Client: Which surface of the target does this minibinder cover?

Consultant: It covers an exposed strand and neighbouring helices of a bacterial LLM class flavin-dependent oxidoreductase. All structures and outcomes here are model predictions, untested by experiment.

Client: The target sequence is: MRIGLNFLPTLGPDEVPAAEYYADCLHLCGAADRLGFSHVKAVEHYFHPWGGYSPDPIALLSAVAARTTRVRLVTGACVPAFSHPVKLAASLALLDNLSGGRLDAGFGRAFLPTEFHAFEVPMDQS

The starting binder is: GKFVKVKLKDDPDESFKKAIEELVKELKDGDVAELEMPNGLILFLVISKDGDKVDVEITIIAQ

The two are predicted to dock like this:
Amino acid sequence: MRIGLNFLPTLGPDEVPAAEYYADCLHLCGAADRLGFSHVKAVEHYFHPWGGYSPDPIALLSAVAARTTRVRLVTGACVPAFSHPVKLAASLALLDNLSGGRLDAGFGRAFLPTEFHAFEVPMDQS
Amino acid sequence: GKFVKVKLKDDPDESFKKAIEELVKELKDGDVAELEMPNGLILFLVISKDGDKVDVEITIIAQ
Repeated sequence: MRIGLNFLPTLGPDEVPAAEYYADCLHLCGAADRLGFSHVKAVEHYFHPWGGYSPDPIALLSAVAARTTRVRLVTGACVPAFSHPVKLAASLALLDNLSGGRLDAGFGRAFLPTEFHAFEVPMDQS
Repeated sequence: GKFVKVKLKDDPDESFKKAIEELVKELKDGDVAELEMPNGLILFLVISKDGDKVDVEITIIAQ
């Protein structure tokens, strides 16, 4: 049996303060690591209600990496269309080194029109 | 799919893992469970079963 955590919050400031949500997430990641869970996965989404508390999976997983020793860290998934490719590659490399090689980098396309508009990326280039 | 709600009364690491294992025994492929932690954190469990392979994805939700 394989057990993983997936950070895909459908929450916003009306439900819980962001700092409190992130503290609870990191606490749970510590327990997951001690219990032998296989991985922790974070999405890349913007704007409440669909994943708006998870806009930067690399930043969150970097904090997880510092507090864990065994769980794999999964971007499920980074959206390359919303980053410069050199900056994205550098950030992933940094996370992989910080974690001692526990990173599994996943990449995907965006599908929410509001994200395309905010980043000024045409939907047909994603 | 089946939806089961469970509230965890204490917070030792082994009680958390044991609650997940008992839910996996009860649930079928594609079923969902809600687990309330003692600190109020809400977890949704999605069970995937393919032959002998069992995967549990836990989505962290605070209500």

The first round is L41V, in binder strand 3, where leucine touches target Asp24. What happens?

Consultant: The calculation disfavors it. Valine still reaches Asp24, so the contacts don't explain the loss.

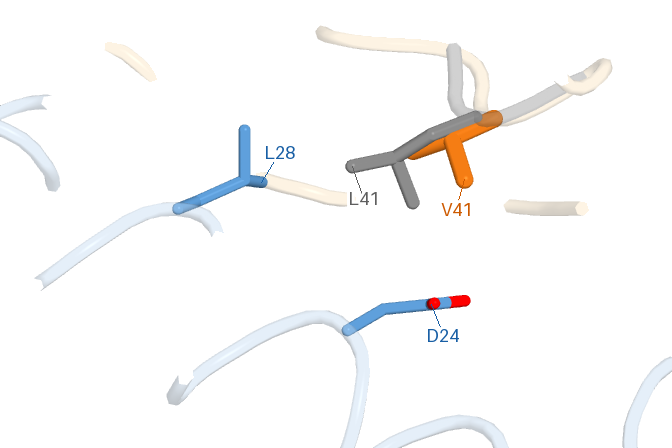
L41V near target Asp24 and Leu28, with the old side chain gray, the new orange and target residues blue. Here and below, any dashes link polar atoms that lie close in one sampled model; some don't hold up in repeat predictions, and the text doesn't count them.

Client: And D13W, in helix 1? The aspartate forms a salt bridge with target Arg34 and touches Leu35.

Consultant: Binding is predicted to weaken. No reliable pose emerges, perhaps because tryptophan adds bulk and removes the charge pairing.

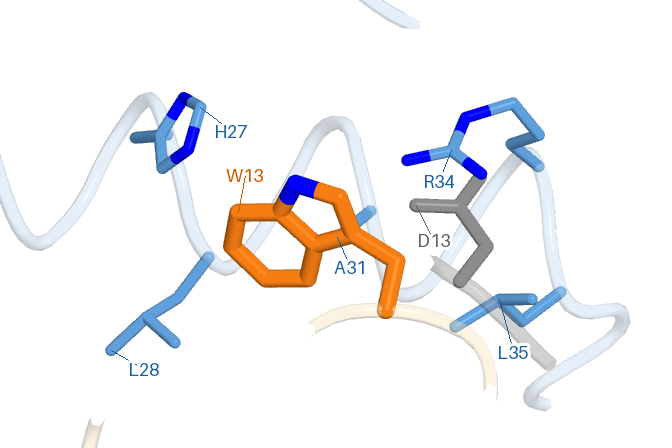
D13W near target Ala31, Arg34 and Leu35.

Client: What about E14Q next door, where glutamate grazes target Leu35?

Consultant: The prediction hardly moves, so the starting design remains the current lead. Glutamine is just as peripheral.

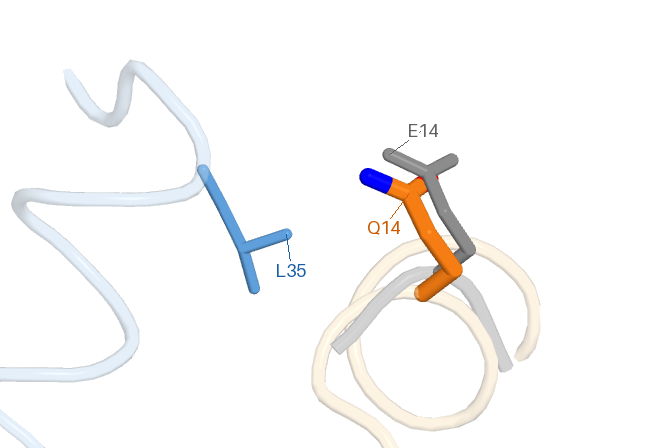
E14Q beside target Leu35.

Client: F16E replaces a helix 1 ring lying against target Leu28, Leu35 and Phe37. The result?

Consultant: The modelled interface deteriorates. Glutamate finds no lasting contact, and binder Asp11 takes over from Asp13 in pairing with target Arg34. A charge probably suits this hydrophobic patch poorly.

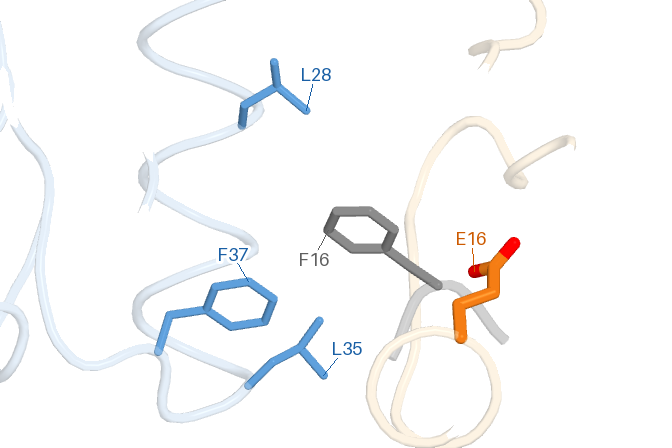
F16E near target Leu28, Leu35 and Phe37.

Client: How about L43A, in strand 3, where leucine rests on target Leu28?

Consultant: It is predicted to bind more tightly and becomes the current lead. Alanine makes no persistent contact, but binder Glu21, Asn39 and Thr59 now engage target Met1, Asp24 and Asn6, respectively, while binder Asp13 and Phe16 lose some packing. The smaller residue may let the binder settle differently.

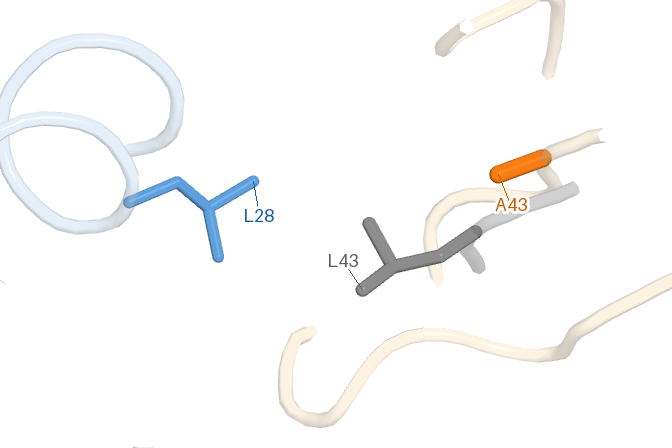
L43A beside target Leu28.

Client: Next is P12F, in helix 1. Proline only brushes target His27, Ala31 and Leu35.

Consultant: The calculation is indifferent, so proline stays. The new ring reaches target Leu5, Leu28, Ala31 and Phe37, so added contacts alone don't guarantee a gain.

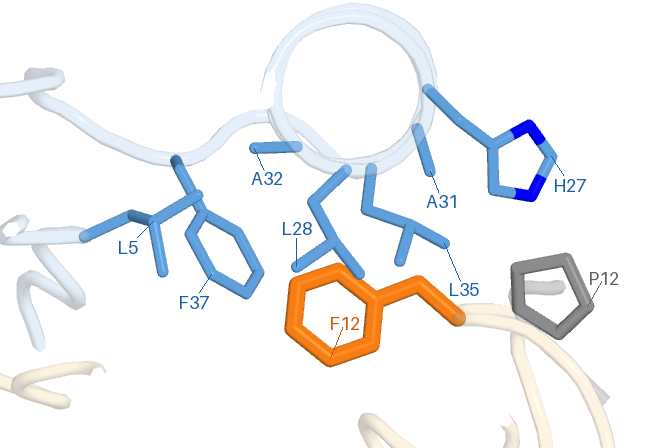
P12F near target Leu5, Leu28, Ala31 and Phe37.

Client: And D13E? In the current lead, that aspartate just skims target Arg34 and Leu35.

Consultant: Predicted binding is about the same, and the swap is dropped. Glutamate forms a salt bridge with Arg34 and touches Ala31 and Leu35, but binder Lys17 loses its hydrogen bond to the Leu35 backbone, possibly offsetting that.

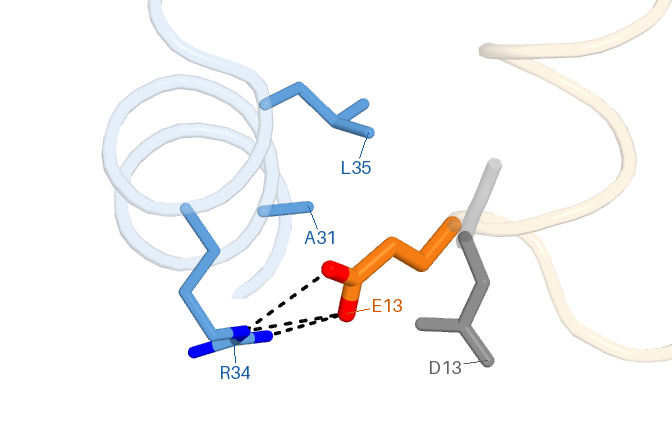
D13E near target Ala31, Arg34 and Leu35.

Client: V56F and A62M come together in strand 4. Val56 touches target Met1 and Ile3 and pairs its backbone with Arg2 and Gly4; Ala62 grazes target Thr10 and Leu11.

Consultant: The pair is strongly disfavored by the calculation, with no dependable pose. Phenylalanine might crowd the paired strands, but neither swap is isolated.

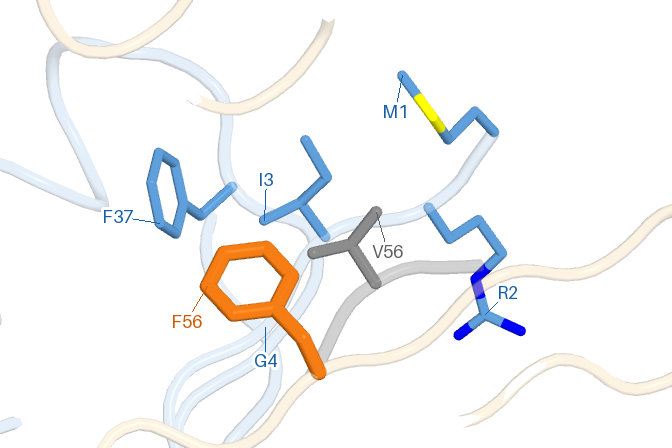
V56F near target Met1, Arg2, Ile3 and Gly4.

Client: What of I20N with I61T? Ile20, in helix 1, brushes target Ile3, while the backbone of Ile61, in strand 4, hydrogen-bonds to target Thr10.

Consultant: Predicted binding is far weaker, and the placement becomes uncertain. Both swaps make hydrophobic residues polar, and either could be responsible.

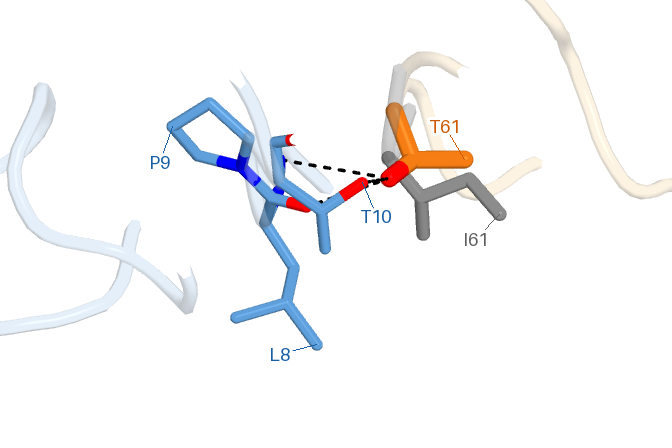
I61T near target Leu8, Pro9 and Thr10.

Client: The next round combines E21L in helix 1 and N39D in a loop. The old residues touch target Met1 and Asp24, respectively.

Consultant: The modelled interface deteriorates. Leucine keeps the Met1 contact, but the new aspartate sits near negatively charged Asp24, and binder Leu41 loses target Tyr21. Repulsion is plausible, though the swaps aren't separated.

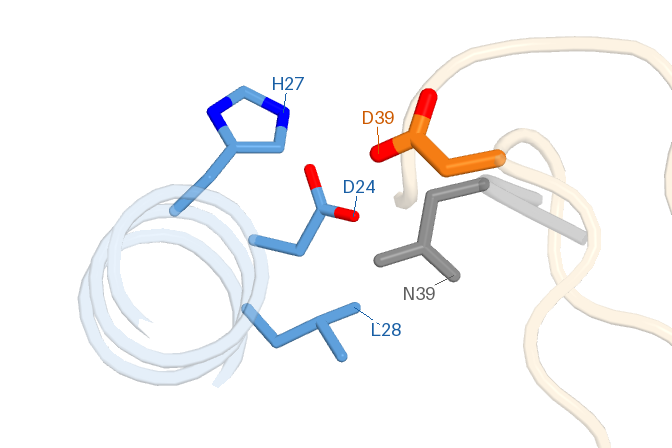
N39D near target Asp24, His27 and Leu28.

Client: And V54I, in strand 4? Valine touches target Met1 and pairs with the Arg2 backbone.

Consultant: The prediction stays level, and valine is retained. Isoleucine keeps both interactions, suggesting room for a little extra bulk.

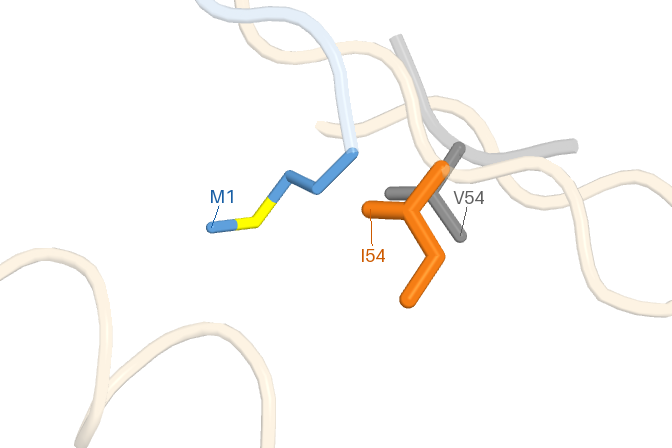
V54I beside target Met1.

Client: How does I20T fare, given that isoleucine's light touch on target Ile3?

Consultant: It is predicted to bind much more weakly. Threonine actually packs against Ile3, so the contacts don't explain it. With the earlier asparagine, this hints that the position needs a hydrophobic residue, perhaps to support the binder's own fold.

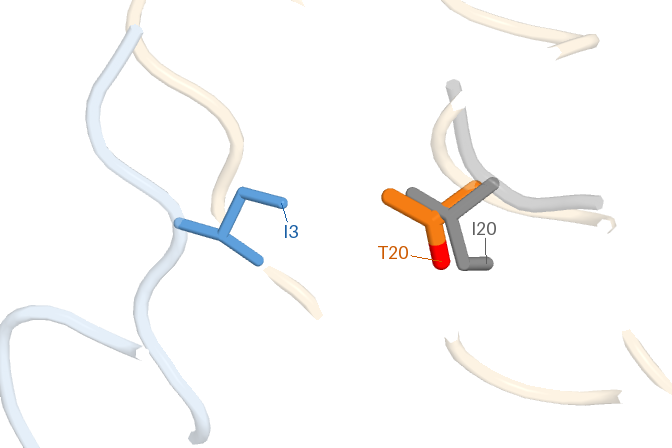
I20T beside target Ile3.

Client: Then comes E57L, in strand 4. Glutamate touches target Asn6, hydrogen-bonds to target His39 and forms a salt bridge with target Lys41.

Consultant: The modelled interface deteriorates sharply. Leucine lies against target Asn6 and Leu8, and the binder shifts. The lost polar links probably help hold it in position.

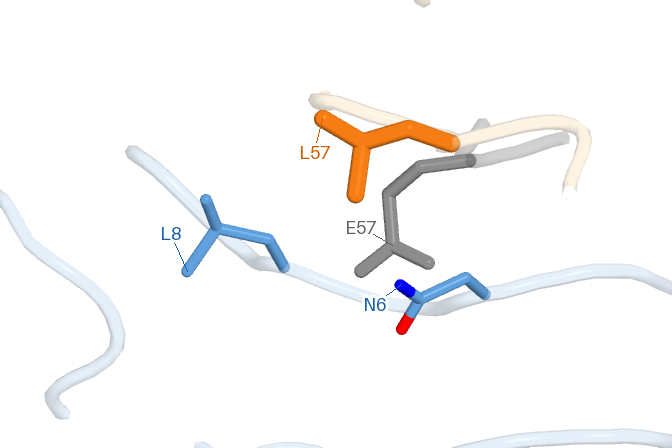
E57L near target Asn6 and Leu8, with the old binder laid onto the new pose.

Client: What about neighbouring I58S? Isoleucine rests on target Leu5, with backbone bonds to Gly4 and Asn6.

Consultant: The calculation heavily disfavors it and gives no trustworthy pose. Serine could make the same backbone bonds, so isoleucine's hydrophobic bulk and preference for strands likely matter.

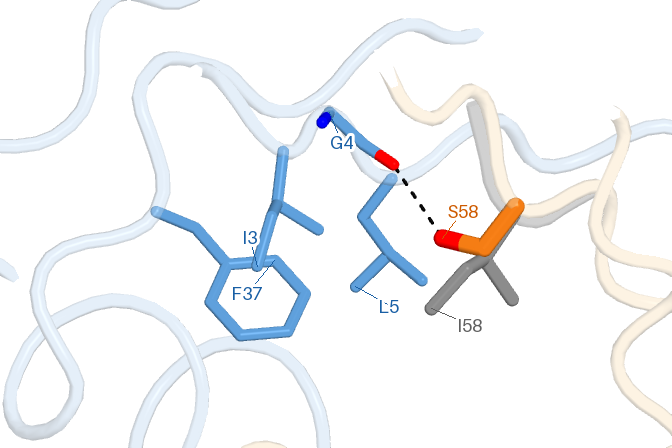
I58S near target Ile3, Gly4, Leu5 and Phe37.

Client: And V56H with I58Y? The old side chains cover target Met1, Ile3 and Leu5 along the paired strand.

Consultant: Binding is expected to be far weaker, with no clear placement. Larger, more polar rings may fit badly here, although the effect can't be assigned to either one.

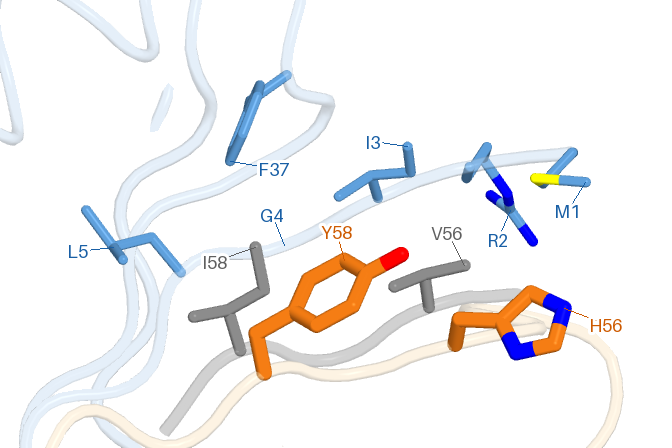
V56H and I58Y near target Met1, Ile3, Leu5 and Phe37.

Client: Now E14Q comes with F16L, in helix 1. Glu14 grazes target Leu35, and Phe16 by now only brushes target Leu35 and Phe37.

Consultant: The modelled interface improves, and both swaps join L43A in the current lead. Gln14 has no stable target contact, while Leu16 nestles against Leu35 and Phe37. Binder Ile20 gains packing with target Met1, Ile3 and Phe37, though binder Lys17 loses its hydrogen bond. E14Q alone was neutral in the starting design, which points to leucine fitting better, but F16L is never tried alone.

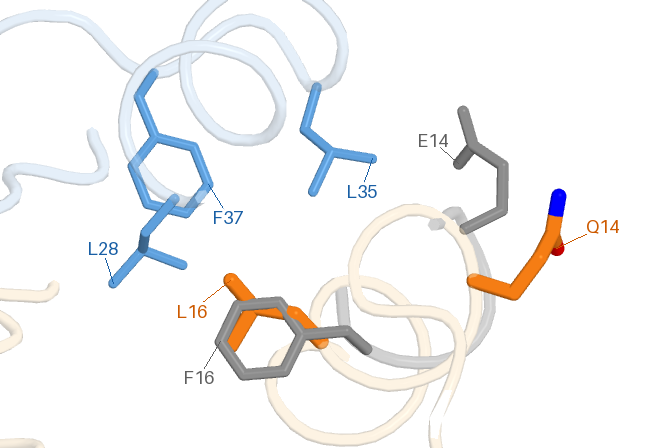
F16L and E14Q near target Leu28, Leu35 and Phe37.

Client: What does D13E do in this background, where aspartate touches target Ala31 and pairs with Arg34?

Consultant: Predicted binding is essentially unchanged, so aspartate stays. Glutamate keeps the salt bridge and adds packing with Arg34 and Leu35, while binder Pro12 and Leu16 lose some. Either acid seems to serve.

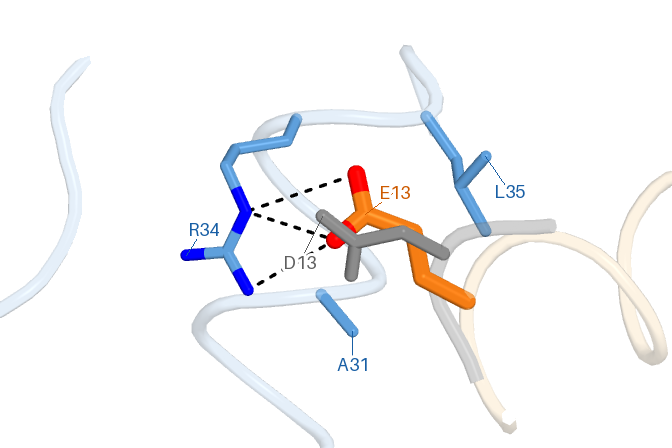
D13E beside target Ala31, Arg34 and Leu35.

Client: And L41M, in strand 3, where leucine now touches target Tyr21?

Consultant: It is favored by the calculation and carried forward. Methionine spans target Tyr21, Asp24 and Cys25. Binder Asp11 and Lys17 gain hydrogen bonds to target His27 and the Leu35 backbone, while binder Asn39 loses its bond to Asp24. A long, flexible chain may follow this helix better than branched leucine or shorter valine.

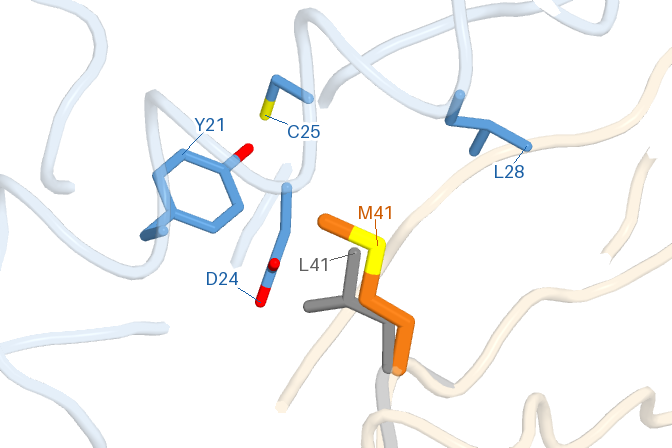
L41M near target Tyr21, Asp24, Cys25 and Leu28.

Client: Which design is best overall?

Consultant: The one carrying E14Q, F16L, L41M and L43A. It is predicted to bind much more tightly than the start, with a confidently modelled interface.

Its sequence is: GKFVKVKLKDDPDQSLKKAIEELVKELKDGDVAELEMPNGMIAFLVISKDGDKVDVEITIIAQ

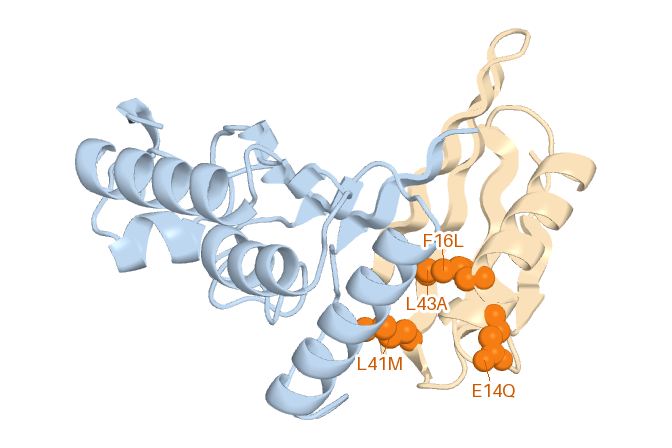
The final complex, with the target pale blue, the binder pale orange and changed side chains as orange spheres.

Client: So what does this target want from a binder?

Consultant: The predictions favor a strand that pairs with the target backbone between Arg2 and Thr10. Along it, branched hydrophobic residues at binder positions 54, 56, 58 and 60 cover target Met1, Ile3, Leu5 and Phe7, while binder Glu57 meets target His39 and Lys41.

On the binder's helix, they favor aliphatic Leu16 and Ile20 around target Phe37, and an acid at position 13 facing target Arg34. In strand 3, they prefer flexible methionine at 41 and small alanine at 43.

They argue against a negative charge at binder position 16, polar residues at 20 or 58, tryptophan at 13, valine at 41 and leucine at 57. Rings at 56 and an acid at 39 also look unfavorable, though that evidence comes only from paired swaps.